# Learning the surface of a Knr4/Smi1-like domain, one step at a time

The target is a Knr4/Smi1-like domain-containing protein from Planotetraspora; the sequence shown may be one domain of it. The binder is a minibinder of 75 residues. Structures and outcomes here are all computed, not measured: they are plausible predictions from a structural model that nobody has verified.

Target sequence: MDVDSVIKQLHDVVRVLLTDFEIRYGYPPDTNALVPADGDEELRALSQQLGAPLPADISAFFGAVEEASLPDLWNGYFIGPPSWIAELHRSREPRFIRHGTTTHEVMIIASCGGGVLYAVPLPDGRPILALPNSAIQNGVYDADVAGFGPVAANLDEFMRTLITAALAEDSIDPFDPYQHHLGDPKVATPLVSDGDRPRN

Starting design: DEDDDEDDDEKIERLIRIGKRIIFSLKDFRSSLSSFLENPDSDGRSYQAWQIAENISKIGRLLKYFIKHLVEFLQ

In silico complex, binder last:
Amino acid sequence: MDVDSVIKQLHDVVRVLLTDFEIRYGYPPDTNALVPADGDEELRALSQQLGAPLPADISAFFGAVEEASLPDLWNGYFIGPPSWIAELHRSREPRFIRHGTTTHEVMIIASCGGGVLYAVPLPDGRPILALPNSAIQNGVYDADVAGFGPVAANLDEFMRTLITAALAEDSIDPFDPYQHHLGDPKVATPLVSDGDRPRN
Amino acid sequence: DEDDDEDDDEKIERLIRIGKRIIFSLKDFRSSLSSFLENPDSDGRSYQAWQIAENISKIGRLLKYFIKHLVEFLQ
């Protein structure tokens, strides 16, 4: 992952997002910012909490950027900070996913304003998984829900996909598992049901 | 009522953009609320409730601006 290139492109996202925002939308933007990392204390604490080294791309990204807070990018995108990642992991919200008969440990790294969490499986840190709202029982997220699944092969692809969509002429959230974009649905699919099988 | 340079098409497009953001937030609110109500025994309900409240607050703020611009357009 070329972290410097990703950071430069994220700065472009913030700049483009904020250019003439109030003229374009008719209301003032909230604070949209990249917060640079200030040392590595939070990353070391997170790794110590996990009892293992962080995935290399996670460590590289958050070693340079503490937080990307973009409340006005669509309904909001929030990446990090490591203290928040550690808090969710410590509070088990969630700590594992269950998909079929398989349970796997995950680490939440981002969220959106719609309540979708983005996680990486441990220890590999790939793929990036979208976790739409679902039940969490004893720290285990029930992945048998519509919209759950991999959205990027790794953090680099996740960031590049997000950046490309944010800079596009018709800027649409590329990871929206609920299809909240105002297209006229051509298929009668429930927005919040299981998504795998239609009900009679 | 002011003689400004912005034409009616630009004003309508702005109303549409705010309206689209309101609708996005309403759909997020519906999805989050449905999950919250369907999973009464789920862990993390305080965080989910906070997220739902933030969505409602955002919707309220956007509605305030939408109404302001709509009233100005109709004058």

The starting design lies on the target with two helices and the loop between them. In helix 1, the binder's R14, R17, I18 and R21 cover the target's I23, R24, Y25 and Y27, while D28 reaches N75. In the loop, the binder's D43 pairs backbone to backbone with the target's I136. In helix 2, N55 and K58 approach the target's N75, R61 and Y65 meet P28, and H69 meets G26.

Each step tries one or more substitutions on the best design so far. Try to answer each question before reading on.

## 1. R14F/S42N/N55H

Q: The binder's R14 side chain H-bonds to the target's I23 backbone and packs against Y25 and G26. S42 H-bonds to the backbone of I136, and N55 to N75 and the backbone of G113. What happens with F14, N42 and H55?

A: The combination is predicted to impair binding badly, so the starting design remains the best so far. F14 still packs against the target's Y25 and G26, but N42 only grazes I136 and H55 only grazes G113. The binder also shifts its position. Lost H-bonds probably matter, since phenylalanine's side chain cannot form the one arginine made, but the three effects cannot be separated.

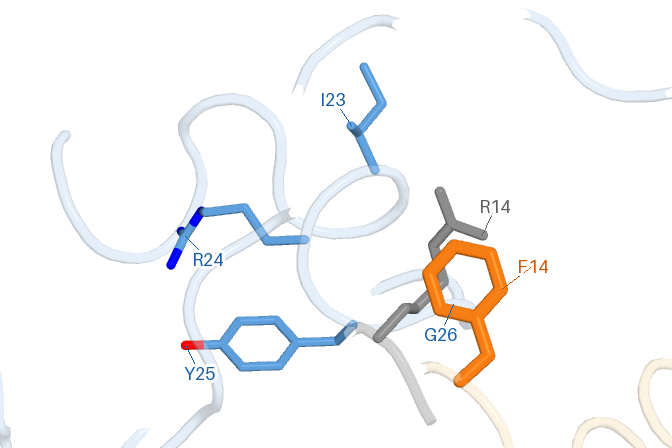
Close-up of R14F, with the old side chain gray, the new one orange and the target's I23, R24, Y25 and G26 blue. Dashes in these pictures mark polar contacts in a single prediction; the text counts only contacts that most of the models share.

## 2. K20G/Y47M/R61I

Q: The binder's K20 has no steady contact, and Y47 only brushes the target's W84, E93 and S111. R61, in helix 2, H-bonds to the backbone of P28. Can G20, M47 and I61 take over?

A: Predicted affinity decreases, and the substitutions are dropped. I61 makes no steady contact with the target, and M47 merely grazes L88, E93 and L117. The binder's I18 also stops packing against the target's Y27. A likely contributor is that isoleucine has no polar group to replace arginine's H-bond.

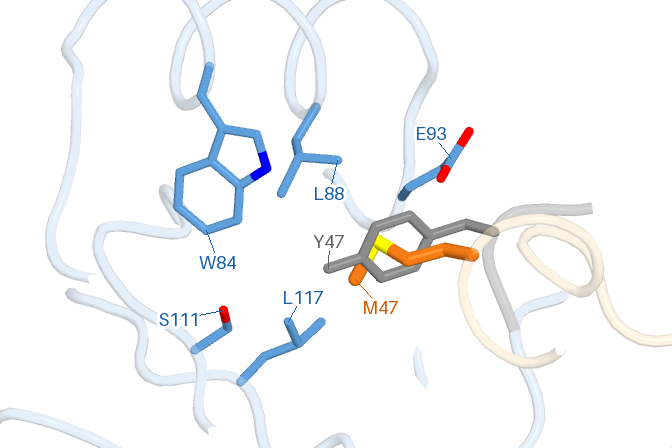
Close-up of Y47M, with the target's W84, L88, E93, S111 and L117.

## 3. R14A/D43W

Q: R14 again starts with its H-bond to the target's I23 backbone. In the loop, the binder's D43 pairs with the I136 backbone, packs on I136 and Q137, and H-bonds through its side chain to the backbones of N138 and G139. What do A14 and W43 do?

A: A large predicted loss follows, and the best design so far is unchanged. Neither new residue keeps a steady contact with the target, and the binder's S42 loses its H-bond to the I136 backbone. Alanine is small and nonpolar, and tryptophan lacks aspartate's charged group, so both are probably poor substitutes. Their shares of the loss remain unknown.

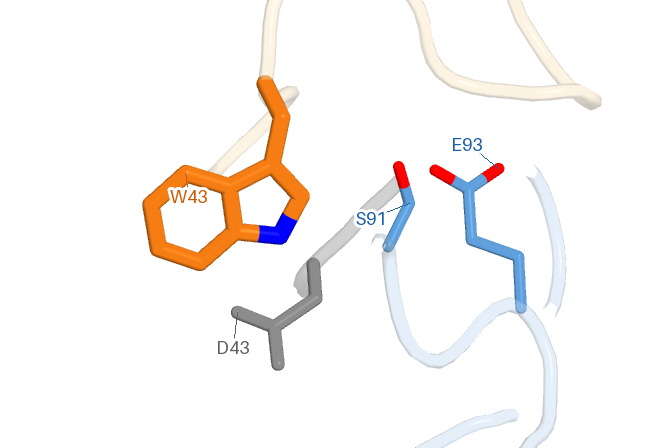
D43W, with the old binder laid onto the new pose and the target's S91 and E93 drawn.

## 4. D41G/G44N

Q: The binder's D41 uses its own backbone to H-bond to the target's Q137. Nearby, G44 only brushes E93. Does the loop gain or lose from G41 and N44?

A: This pair is predicted to improve binding, and it is carried forward. G41 keeps the backbone H-bond to the target's Q137, while N44 packs on I136. Elsewhere, the binder's K27 forms a salt bridge with D176 and packs on Y178. Asparagine probably helps by offering a side chain where glycine has none, though the pair was tested only together.

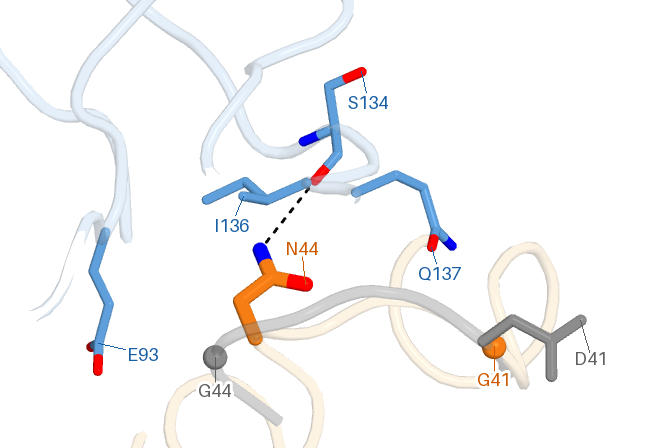
Close-up of D41G and G44N, with the target's E93, S134, I136 and Q137.

## 5. S25Y/S32Q/Y47Q

Q: In helix 1, the binder's S25 H-bonds to the target's N75, and S32 grazes G114 and N133. Y47 lightly touches S111, G115 and L117. Would Y25, Q32 and Q47 hold on better?

A: By the score, the variant is far inferior, so the Step 4 design stays. The binder's new Y25 packs on the target's N75, and Q32 even gains H-bonds to the backbones of G113 and G114. Yet K27 loses its salt bridge with D176 and its packing on Y178. That lost charge pairing may contribute, but the contacts do not fully explain so large a drop.

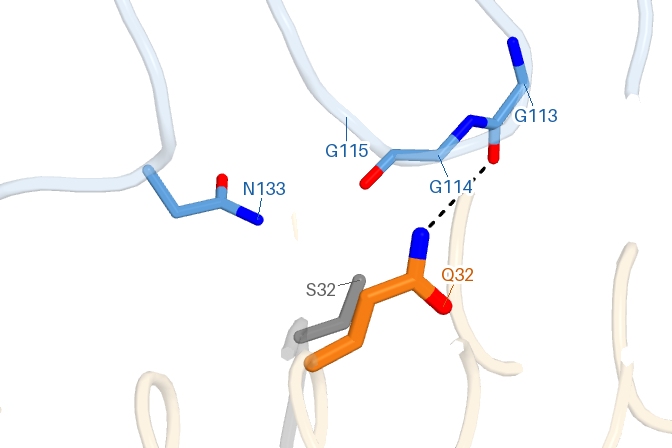
Close-up of S32Q, with the target's G113, G114, G115 and N133.

## 6. G19L/K27D/Q48K

Q: The binder's K27 bridges to the target's D176, H-bonds to the backbone of Y178 and packs on Y178. G19 has no steady contact, and Q48 only grazes S134. What follows from L19, D27 and K48?

A: Binding is predicted to weaken, and nothing is carried forward. K48 gains an H-bond to the target's N133, but D27 barely reaches Y178 and L19 still meets nothing. The whole binder shifts as well. Swapping a positive charge for a negative one near the target's D176 is probably unfavorable, although the other two substitutions may share the blame.

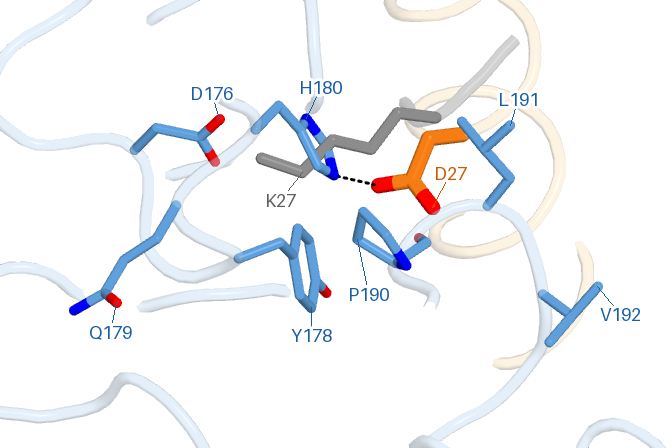
Close-up of K27D, with the target's D176, Y178, Q179, H180, P190, L191 and V192.

## 7. D28Q/R61A

Q: The binder's D28 H-bonds to the target's N75 and the backbone of G114, and packs on N75, G113 and G114. R61 H-bonds to the backbone of P28. How much survives with Q28 and A61?

A: The pair is inferior to the best design so far, which stays in place. Q28 keeps both H-bonds and its packing on the target's G114, but A61 has no steady contact. K27 also loses its bridge to D176. The missing R61 H-bond is a plausible cause, as alanine is too short and nonpolar to restore it; the pair does not isolate it.

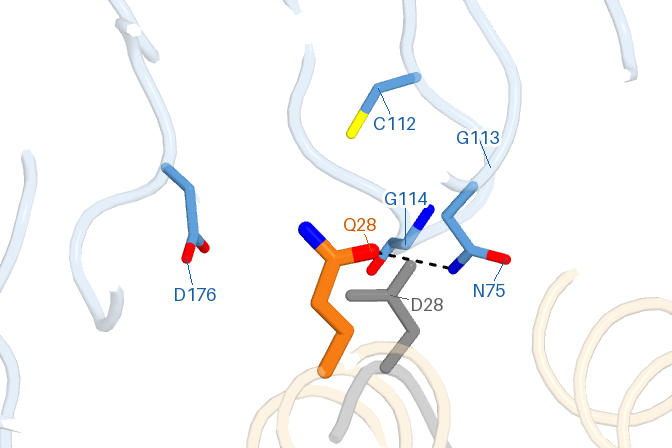
Close-up of D28Q, with the target's N75, C112, G113, G114 and D176.

## 8. S32L/N39H/S42A

Q: The binder's S32 still only grazes the target's G114 and N133. In the loop, N39 packs on A135, while S42 packs on A135 and H-bonds to the backbone of I136. What do L32, H39 and A42 change?

A: Predicted affinity increases, and all three substitutions join the best design so far. L32 now packs on the target's G114 and N133, while H39 and A42 keep their packing on A135. The H-bond lost at position 42 is offset by a new one from the binder's N44 to the I136 backbone. Leucine's larger nonpolar surface probably helps, but no single substitution can claim the gain.

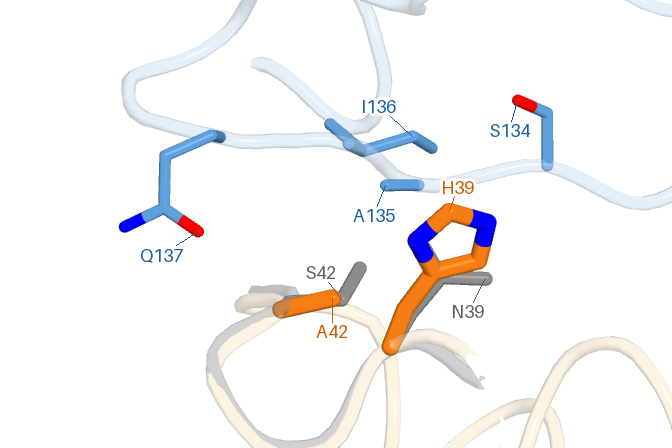
Close-up of S42A and N39H, with the target's S134, A135, I136 and Q137.

## 9. A42G/Q51E

Q: The binder's A42 packs on the target's A135, and Q51 in helix 2 lightly touches C112 and G115. Does it matter if they become G42 and E51?

A: Predicted binding is about the same, so the Step 8 design is kept. G42 only grazes the target's A135, I136 and Q137, whereas E51 gains an H-bond to N133. The thinner loop packing and the new polar contact may roughly cancel.

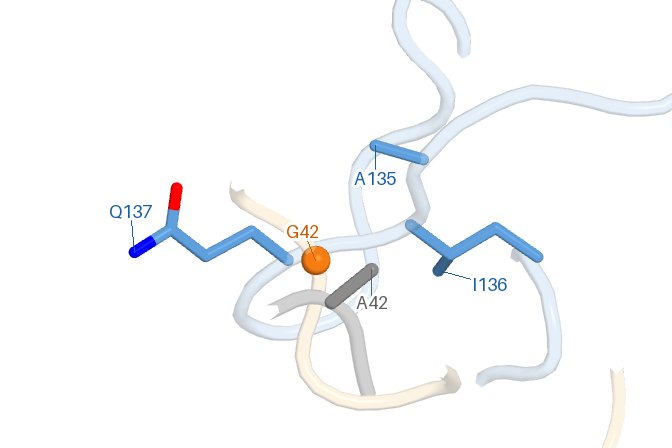
Close-up of A42G, with the target's A135, I136 and Q137.

## 10. K27R/S35A/Y47R

Q: In the current model, the binder's K27 only brushes the target's Q179. S35 packs on N133, and Y47 has no steady contact. Would R27, A35 and R47 be worth having?

A: The model sees essentially no change, and the substitutions are not carried forward. R27 forms a salt bridge with the target's D176 and packs on Y178, R47 bridges to E93, and A35 still packs on N133. Meanwhile the binder's R21 loses its H-bond to Y25, and S25 its H-bond to N75. These losses may offset the added charge pairs.

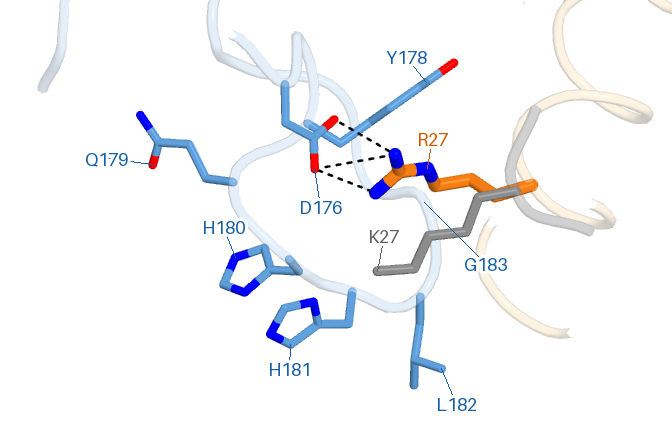
Close-up of K27R, with the target's D176, Y178, Q179, H180, H181, L182 and G183.

## 11. I18F/Y65W

Q: The binder's I18 packs on the target's Y25 and Y27. From helix 2, Y65 packs on Y27 and P28. Are the larger F18 and W65 any different?

A: Predicted affinity holds level, and the best design so far stands. F18 adds packing on the target's G26 to the contacts isoleucine had, and W65 packs on the same Y27 and P28. Both replacements remain bulky and largely nonpolar, which probably explains why they are tolerated.

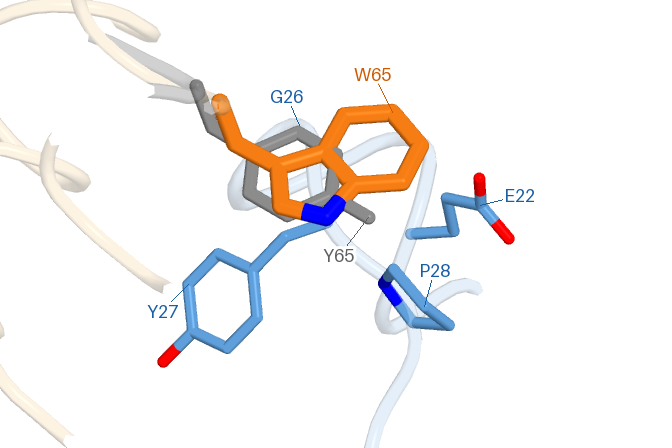
Close-up of Y65W, with the target's E22, G26, Y27 and P28.

## 12. R17K/L32N/K58A

Q: The binder's R17 H-bonds to the target's R24 backbone and packs on R24 and Y25. L32 packs on G114 and N133, and K58 H-bonds to both the side chain and the backbone of N75. What do K17, N32 and A58 leave behind?

A: A severe predicted loss results, and all three are dropped. K17 packs on the target's Y25 but loses the H-bond, with its positive charge close to that of R24. N32 H-bonds to N133 and the G114 backbone, while A58 touches nothing steadily. Losing K58's polar contacts is a likely contributor, since alanine cannot replace them, but the steps at three positions are entangled.

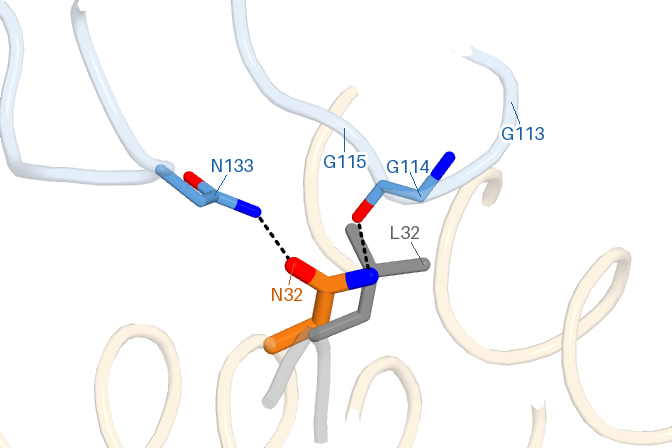
Close-up of L32N, with the target's G113, G114, G115 and N133.

## 13. R21H/F24S

Q: The binder's R21 packs on the target's F21 and Y25, and H-bonds to Y25 and the backbone of D72. One turn along, F24 packs on W74. Can H21 and S24 serve instead?

A: The pair is predicted to impair binding strongly, and the Step 8 design remains. H21 finds new H-bonds to the target's Y27, N75 and the W74 backbone, and S24 H-bonds to N75. But the earlier packing disappears, and the binder's N55 loses its H-bonds to N75 and the G113 backbone. The smaller side chains probably cover less of the target.

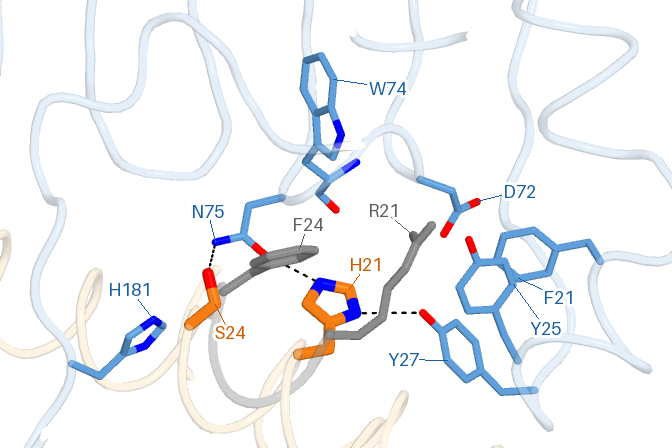
Close-up of R21H and F24S, with the target's F21, Y25, Y27, D72, W74, N75 and H181.

## 14. R14Y/N55Q/L62S

Q: The binder's R14 now packs on the target's R24, Y25 and G26. N55 H-bonds to N75 and the G113 backbone, and L62 packs on Y27. How do Y14, Q55 and S62 compare?

A: They are far inferior by the score, and none is kept. Y14 H-bonds to the target's G26 backbone but no longer packs there. Q55 H-bonds to the N75 backbone and packs on G113, while S62 barely meets Y27. Small, polar serine is probably a weak partner for that aromatic ring, though this cannot be isolated as the cause.

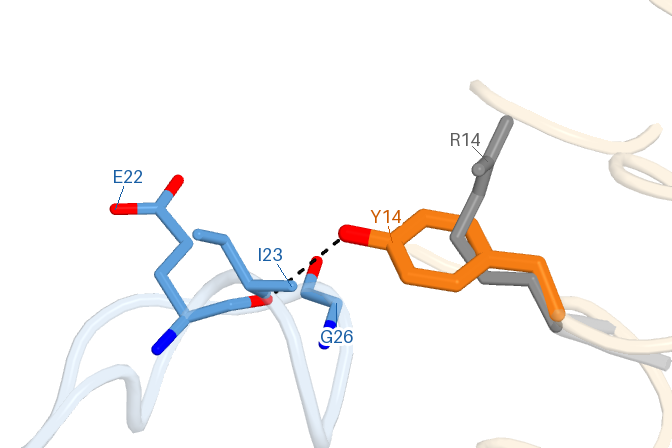
R14Y, with the old binder laid onto the new pose and the target's E22, I23 and G26 drawn.

## 15. N44I/R61D/Y65T

Q: The binder's N44 H-bonds to the backbones of the target's S134 and I136 and packs on I136. R61 H-bonds to the P28 backbone, and Y65 packs on Y27 and P28. What is the effect of I44, D61 and T65?

A: Another large predicted loss: the best design so far does not change. I44 and D61 have no steady contact with the target, and T65 packs only on Y27. The lost polar contacts at 44 and 61 probably contribute, alongside the smaller surface at 65.

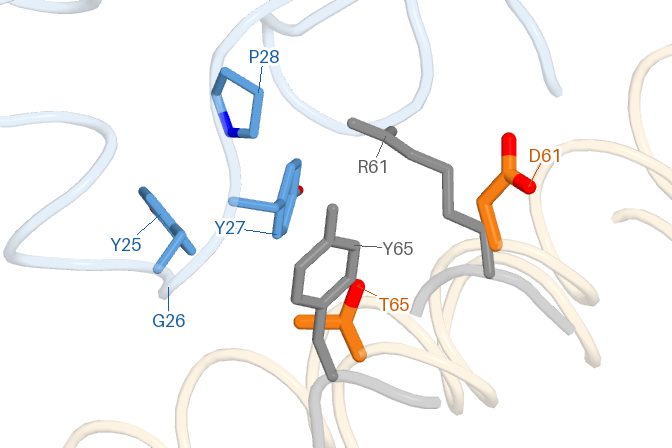
Close-up of Y65T and R61D, with the target's Y25, G26, Y27 and P28.

## 16. F24K/S25I/E38K

Q: The binder's F24 packs on the target's W74, and S25 H-bonds to N75. E38 has no steady contact. Do K24, I25 and K38 help or hurt?

A: The trio is predicted to improve binding, and it is carried forward. K24 packs on the target's N75 and D173 and forms salt bridges with D173 and D176. I25 packs on N75, while K38 still touches nothing steadily. Lysine's positive charge suits this acidic patch, a likely source of the gain, though the trio was not split.

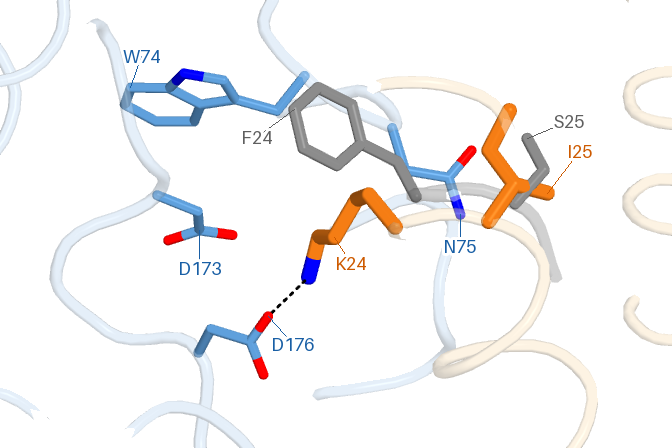
Close-up of F24K and S25I, with the target's W74, N75, D173 and D176.

## 17. R21Y/K24Y/K58Y

Q: The binder's R21 H-bonds to the target's Y25, Y27 and D72 backbone, and packs on Y25 and W74. K24 bridges to D173 and D176, and K58 H-bonds to N75. What if all three become tyrosine?

A: Predicted affinity falls sharply, and the Step 16 design stays. The model no longer settles on a clear placement for the binder, so the new contacts cannot be read. Removing three positive charges, two of them from salt-bridging or H-bonding positions near acidic residues, is a plausible cause.

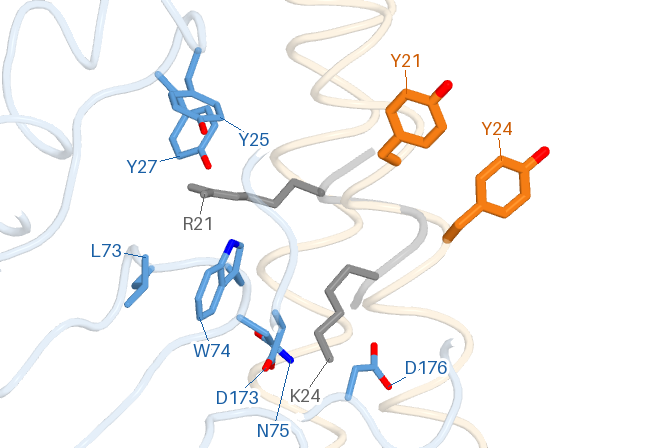
R21Y and K24Y laid onto the earlier design's pose, with the target's Y25, Y27, L73, W74, N75, D173 and D176.

## The overall best design

The overall best is the Step 16 design, which is predicted to bind far better than the start. It carries F24K/S25I/S32L/E38K/N39H/D41G/S42A/G44N.

Final sequence: DEDDDEDDDEKIERLIRIGKRIIKILKDFRSLLSSFLKHPGADNRSYQAWQIAENISKIGRLLKYFIKHLVEFLQ

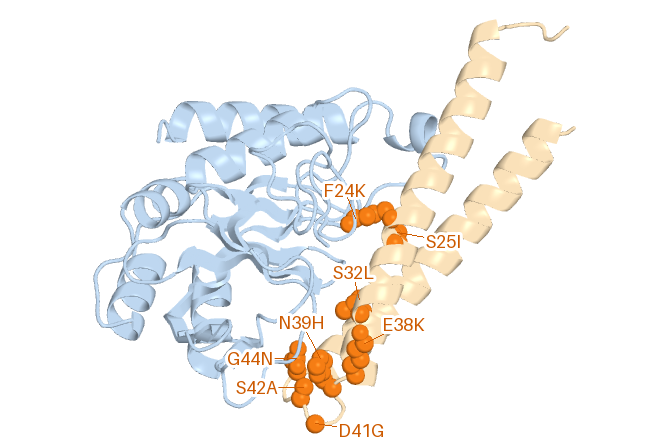
The whole final complex, with the target pale blue, the binder pale orange and the side chains that differ from the start shown as orange spheres.

## What this target wants from a binder

The predictions favor keeping arginine at binder positions 14, 17 and 21, along the target's I23 to Y27 stretch. Every replacement tried there comes with a large predicted loss, though always in company. Nearby, the target's Y27 and P28 favor bulky, largely nonpolar partners: I18 and Y65 tolerate larger aromatics, while variants containing T65 or S62 fare badly. R61 is worth keeping for its H-bond to the P28 backbone, as all three variants lacking it do worse.

Around the target's N75, the predictions favor polar N55 and K58, with I25 packing alongside. The acidic D173 and D176 call for positive charge, best seen in K24; an acid at position 27 is a poor choice. At position 32, leucine appears in a winning combination, while glutamine and asparagine appear in losing ones despite their H-bonds.

Along the target's S134 to N138, the loop favors D43 and N44 for polar contacts, with small A42 packing on A135. Bulky W43 and nonpolar I44 are best avoided. Since most substitutions were tested together, these are preferences to test singly, not settled rules.